Mutations in a minibinder designed against the copper chaperone PCu(A)C

Our target was the copper chaperone PCu(A)C from Pikeienuella, or possibly one domain of it. The site was a patch of strands bearing methionines and aromatic side chains, bordered by loops. All the structures and outcomes here were predicted by computer, and none was tested by experiment.

Here is the target sequence: MKLKLLAAAFAALLPMSAAADHSGHAAGDGAIMAVHPYAFATAATAKTGGAYVSLENHGPADRLVGVKSDVAAKVELHESLQEDGVMKMRAVEGLPLPEDGAIEMAPGGYHIMLMGLHRPLVEGESVPITLVFESGAELEVETPVKARGEMGGHADHSGHSGHSGMKKSD

And here is the starting binder, 84 residues long: DKIEEYIKIAYALLKILQKLLQNTKDPEIKHSIFFIYLELQSKLEKAEEGGDDDEDFIEEFYTFIQEVTKEIFFYVFLLIQQNQ

In silico complex, binder last:
């Protein structure tokens, strides 16, 4: 029997006392921030892709309950499961995001599965991904697409970053 | 006719991808191979449920098979380099 830590959803008190009067919202004016978001490029005819949007919460406790993007027909939060010689993935209902907590997304762990891509994910482009929280908050993240199998695209590895000064990320 | 040949190739590629998944320890590489595996599996299922009447799908399937073949060569090369 798997012992899942079923984090109880705690209702967060949202102090919405601040009035925003800017001509546009500054990115990240909420307390939940995306950390190092990325996706992998897909083959030209692939219909399935993956993205990783780790989160840090600097505000009240909340819960990640949904993900969406217009780049695919179906977008779900998934978890990788490891069994000897067998890798499986399953949909995840939601992830707790405690006060001062984080959600780590990485290969082999939690990820965003993009099913039924309308177009391939191309290295150097970005994927808009919206994260939906139990509180009703939403976070829009422009998620950079990086090369599949970083070893194949190793030419732009950190060994050149010190003096080339080229920034391809957005 | 063509679709039947592509189906046979896709089954062979699935077996190769399964072996790569079993022999790859790098999580990023393993995850990338698994997404390719899932996509190939999905296209194979569509092909087997009667994709022979859809020329656009047949071309898409063939193109994807070519891309997977290139990806397999690439990952095989990487694994050989890592296992020396």

The binder's second helix lay across the strands and reached the target loop from Ala43 to Lys47. Its third helix met that same loop and target Arg148. Each variant was made from the best design so far, which I'll call the parent sequence, and compared with it.

We began with p.Glu39Lys, p.Lys43Arg and p.Glu67Asp. This variant's predicted grip on the target was looser than before, and it could not be placed reliably. Binder Glu39 had hydrogen-bonded to the backbone of target Lys47 and Thr48. Lysine cannot accept such bonds, a plausible cause, although the other mutations also altered residues touching that loop.

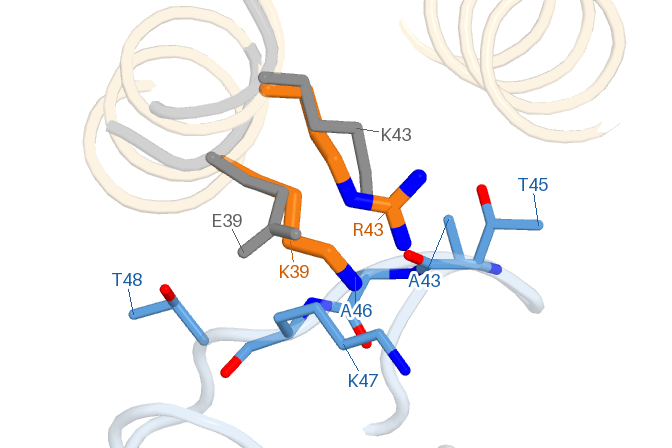
Here are p.Glu39Lys and p.Lys43Arg laid onto the parent's pose, with old side chains gray, new ones orange, and target residues, including Thr45, Lys47 and Thr48, blue. Dashes in these pictures mark polar contacts in a single prediction; the text follows the consensus of the predictions, so the two can differ.

Carrying p.Lys30Arg, p.His31Met and p.Glu67Pro, the binder was impaired in predicted binding relative to the parent sequence. Its placement was uncertain. Methionine would presumably forfeit the hydrogen bond from binder His31 to target Tyr52, and proline tends to disrupt a helix, so either might have been responsible.

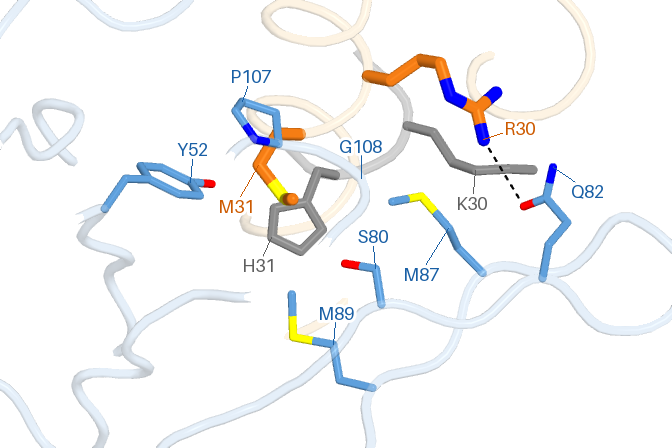
These are p.His31Met and p.Lys30Arg near target Tyr52, Met87 and Pro107.

Next came p.Glu28Phe, p.Leu38Ile and p.Glu67Asp, which left predicted affinity about as it was. Binder Phe28 stayed against target Phe40 but traded Pro107 for Gly149, while binder Ile38 settled more fully against target Met89 and Met113. Binder Asp67 hydrogen-bonded to target Thr45 but gave up Ala43 and Ala44. Gains and losses may have cancelled, and the parent stayed.

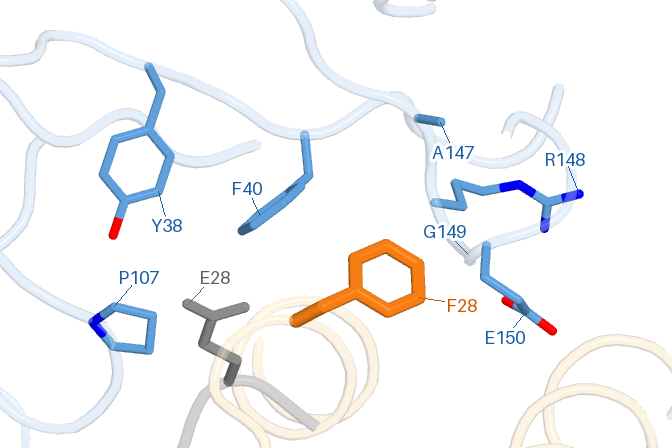
This is p.Glu28Phe beside target Phe40, Pro107 and Gly149.

With p.Leu38Val, p.Glu60Tyr and p.Glu67Lys in place, the target was predicted to be engaged worse than by the parent sequence. No dependable arrangement emerged. Binder Glu67 had hydrogen-bonded to the backbone of target Ala44 and Thr45, a role lysine probably could not fill, though its effect was not isolated.

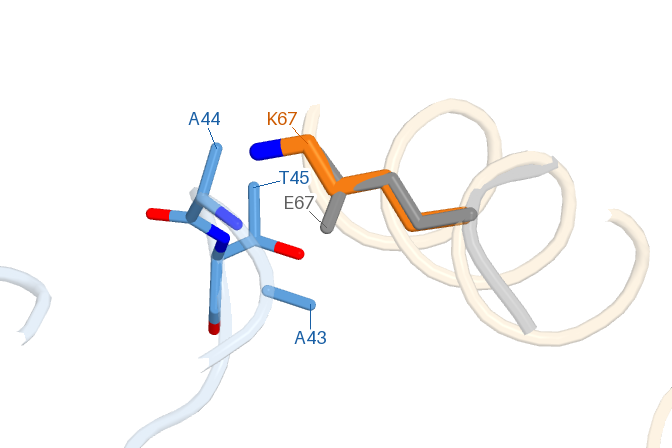
Laid onto the parent's pose, p.Glu67Lys appears with target Ala43, Ala44 and Thr45.

For the variant with p.Lys30Arg, p.His31Asp and p.Lys43Tyr, the modelled grip was far tighter than before. Binder Asp31 kept histidine's hydrogen bond to target Tyr52 and added bonds to Ser80 and the Gly108 backbone. Binder Arg30 still rested on target Met87, while binder Tyr43 lost lysine's bond to target Thr45 and only grazed the loop. A carboxylate among hydrogen-bond donors seemed the likeliest explanation, but the mutations came together, and all three entered the new parent sequence.

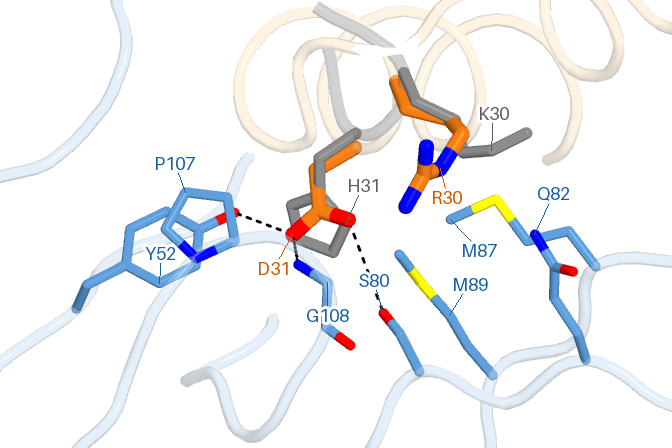
Here are p.His31Asp and p.Lys30Arg with target Tyr52, Ser80, Met87 and Gly108.

Carrying p.Phe74Ser alone, the binder was severely impaired in computed binding. On the third helix, Phe74 had lain against target Met151, whereas serine merely brushed target Glu150. That suggested a large nonpolar side chain mattered here, either to cover the target or to support the binder's own helix.

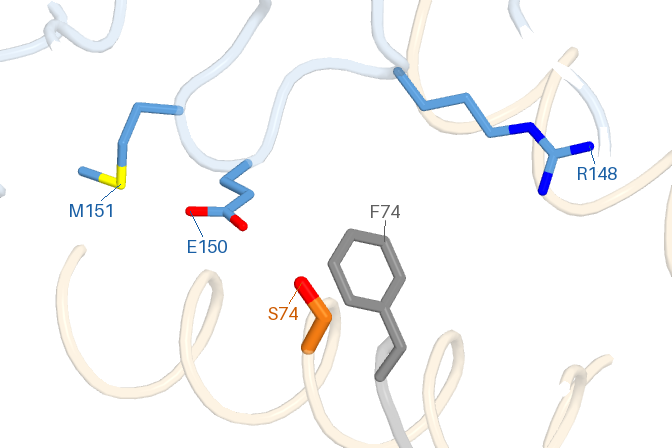
This is p.Phe74Ser near target Arg148, Glu150 and Met151.

Now consider p.Ile29Leu, p.Phe35Ile and p.Leu38Ile, which greatly weakened predicted affinity. Binder Phe35 had nestled against target Thr48, Gly49, Gly50, Met89, His111 and Met113, and isoleucine retained only Thr48. Binder Ile38 lost target Met89, while binder Leu29 picked up target Met151. Since p.Leu38Ile had been tolerated in an earlier combination, the missing ring was the leading suspect.

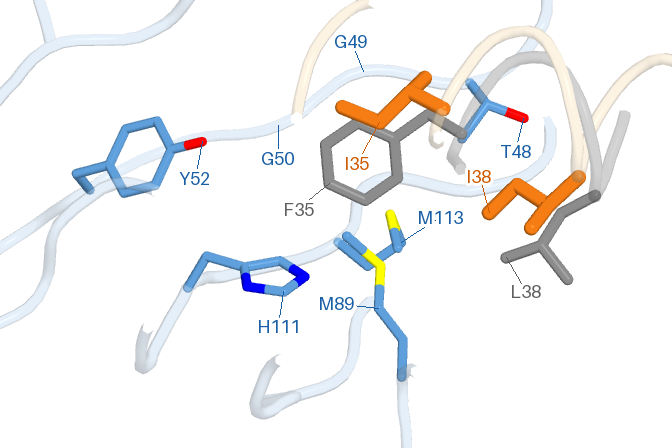
These are p.Phe35Ile and p.Leu38Ile with target Gly49, Gly50, Met89 and Met113.

With p.Glu39Asp in place, the target was predicted to be engaged better than by the parent sequence. The shorter acid kept the backbone hydrogen bonds to target Lys47 and Thr48, shifted its packing from Ala46 to Thr48, and bonded to that threonine's side chain too. Elsewhere, binder Glu67 gained contact with target Thr45. The same charge on a shorter arm apparently fitted the loop better, and this variant became the parent.

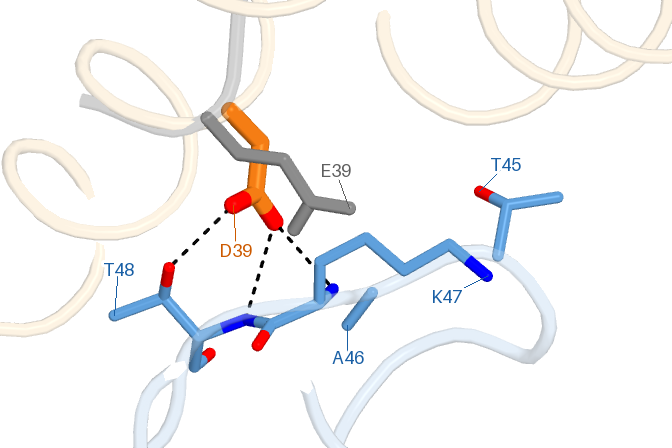
Here is p.Glu39Asp beside target Ala46, Lys47 and Thr48.

The variant with p.Arg30Glu, p.Phe34Tyr and p.Glu71Leu had a computed grip about as tight as before. Binder Tyr34 preserved the ring's contacts with target Met87, Lys88 and Met89. Binder Glu30 scarcely reached target Met87, and binder Leu71 lost the salt bridge to target Arg148. New loop contacts from binder Tyr43 and Thr63 may have compensated. These mutations were not kept.

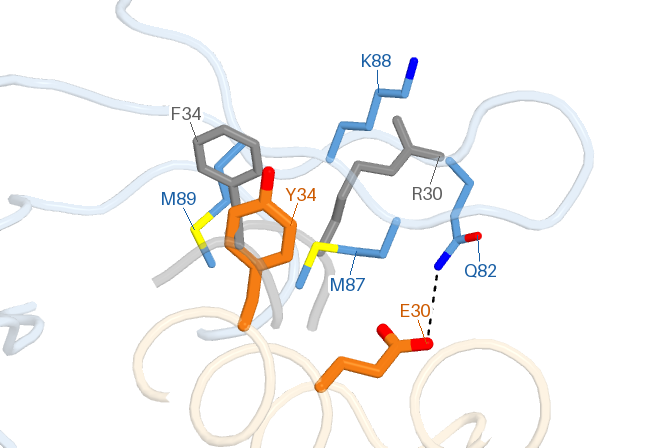
These are p.Phe34Tyr and p.Arg30Glu near target Gln82, Met87, Lys88 and Met89.

Carrying p.Arg30Ile, p.Asp39Asn and p.Glu67Trp, the binder was heavily impaired in predicted binding. Binder Ile30 still touched target Met87. Binder Asn39 kept the backbone bonds but lost the charge and the bond to the side chain of target Thr48, while bulky binder Trp67 left target Thr45 for Ala43 and Arg148. Removing both acids beside the loop was probably costly, though we can't divide the blame.

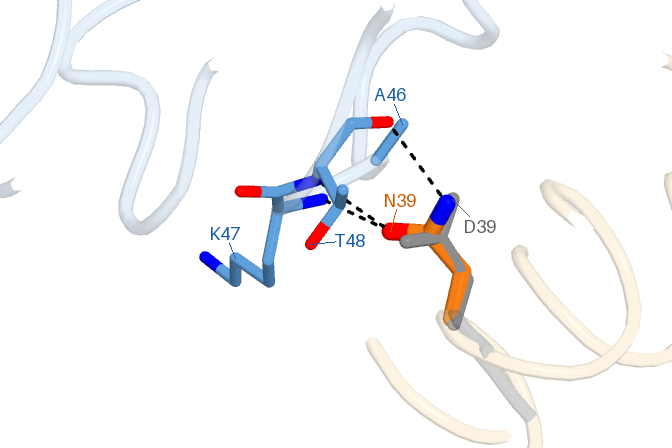
With the old binder laid onto the new pose, p.Asp39Asn appears beside target Ala46, Lys47 and Thr48.

Then came p.Asp31Trp, which sharply weakened expected affinity. Tryptophan made broad contact, including with target Met87 and Met89, but lost the hydrogen bonds to target Tyr52, Ser80 and Gly108. Binder Phe35 also came away from target His111. Bulk, it seemed, could not replace polar bonding in this pocket.

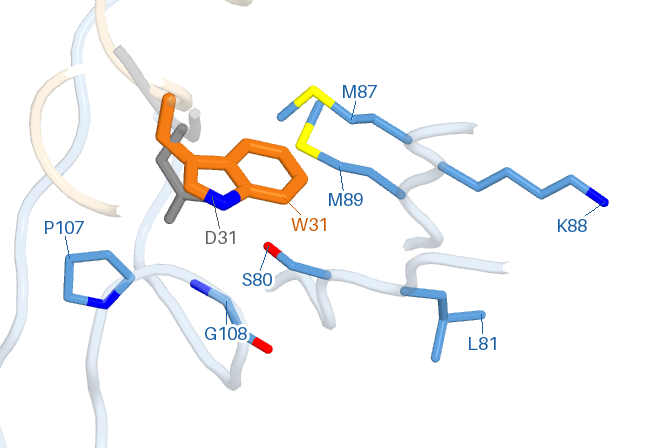
This is p.Asp31Trp among target Ser80, Met87, Met89, Pro107 and Gly108.

With p.Arg30His, p.Phe64His and p.Glu67Gln in place, modelled engagement of the target was worse than for the parent sequence. Binder His30 stayed on target Met87, binder His64 gained a hydrogen bond to target Thr45, and binder Gln67 moved from that threonine to target Ala43. The contacts did not clearly explain the decline, though losing the charge at binder position 67 may have contributed.

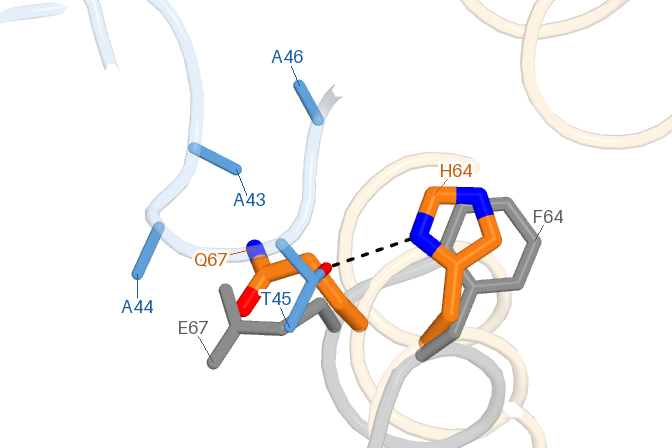
Here are p.Glu67Gln and p.Phe64His along target Ala43 to Ala46.

The p.Phe35Glu variant's predicted grip was far looser than before, and its position on the target could not be trusted. Glycines have no side chain, so target Gly49 and Gly50 had left room for a flat ring near Met89 and Met113. Glutamate presumably filled that space poorly and brought a charge that was costly to bury.

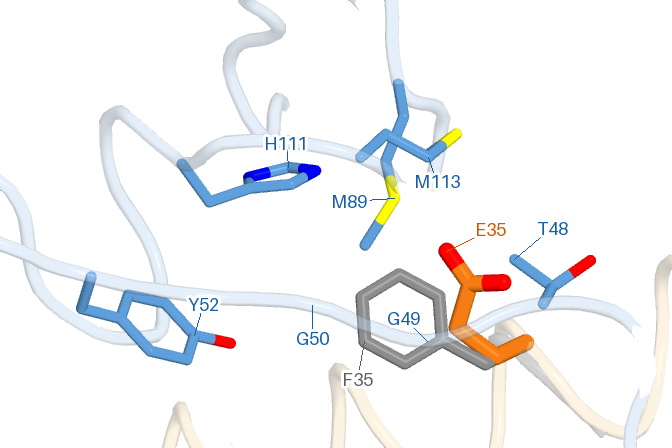
Laid onto the parent's pose, p.Phe35Glu appears with target Gly49, Gly50, His111 and Met113.

Carrying p.Asp31Glu, p.Glu67Asp and p.Glu71Asp, the binder was improved in predicted binding. Each acid changed only in length. Binder Glu31 retained aspartate's hydrogen bonds, added a bond to target His111, and packed more extensively in the pocket. Binder Asp67 bonded to the backbone and side chain of target Thr45, which glutamate had simply touched, and binder Asp71 kept the salt bridge to target Arg148. Better-matched reach may explain the gain, though no mutation was isolated. All three passed into the parent sequence.

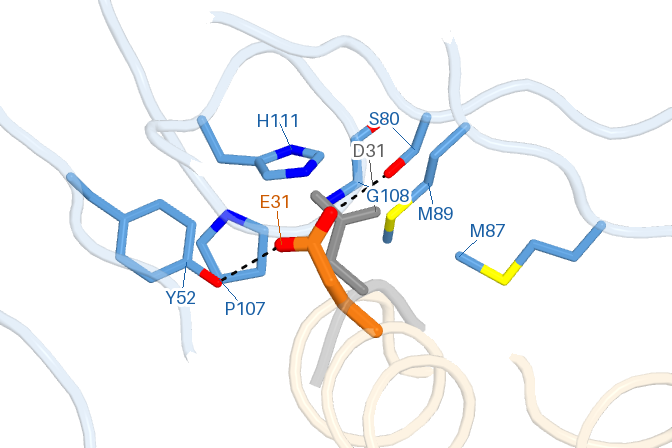
This is p.Asp31Glu among target Tyr52, Ser80, Gly108 and His111.

Now take p.Ser32Leu, p.Tyr37Phe and p.Tyr62Arg, which left computed affinity essentially unchanged. Binder Leu32 reached target Phe40 and Arg148, where serine had made no lasting contact, while binder positions 37 and 62 stayed out of the interface. Binder Phe74 gained target Met151, but binder Pro27 lost target Pro107. The added packing brought no evident net benefit, and the parent stayed.

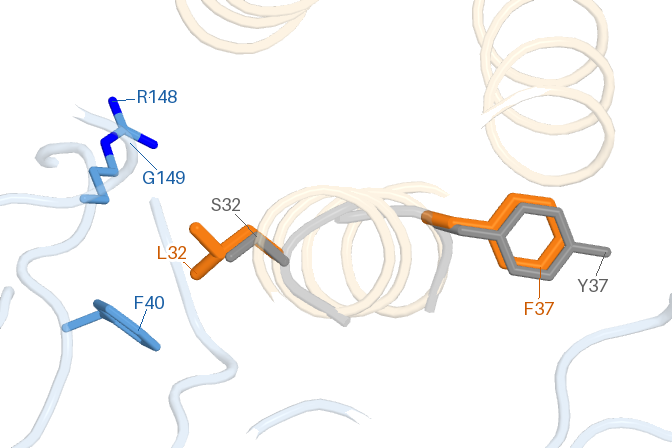
These are p.Ser32Leu and p.Tyr37Phe, drawn with target Phe40, Arg148 and Gly149.

So the best design, predicted to bind far better than the start and with a confidently modelled interface, carried p.Lys30Arg, p.His31Glu, p.Glu39Asp, p.Lys43Tyr, p.Glu67Asp and p.Glu71Asp.

Here is its sequence: DKIEEYIKIAYALLKILQKLLQNTKDPEIRESIFFIYLDLQSYLEKAEEGGDDDEDFIEEFYTFIQDVTKDIFFYVFLLIQQNQ

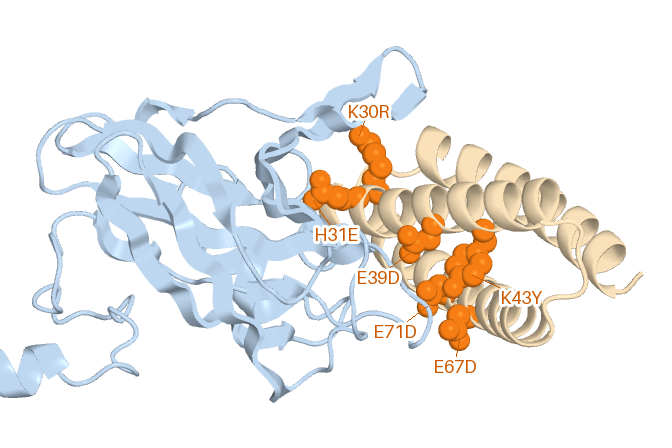
The whole final complex shows the target in pale blue, the binder in pale orange, and side chains that differ from the start as orange spheres.

What, then, did this target want from a binder? The predictions favored an interface carried by binder positions 31, 35 and 39, along one face of the second helix. Position 31 suited an acid, glutamate in the best design, reaching target Tyr52, Ser80, Gly108 and His111. Position 35 suited phenylalanine, lying over the target's glycines. Position 39 suited aspartate, bonding to target Lys47 and Thr48.

On the binder's third helix, the predictions favored keeping Phe74 and, less certainly, an acid at position 67 beside target Thr45. Binder positions 30, 34 and 71 looked more forgiving. The clearest things to avoid were tryptophan at 31, glutamate at 35 and serine at 74. On the weaker evidence of combined mutations, the predictions also argued against isoleucine at 35 and against neutralizing or reversing the charges at 39 and 67.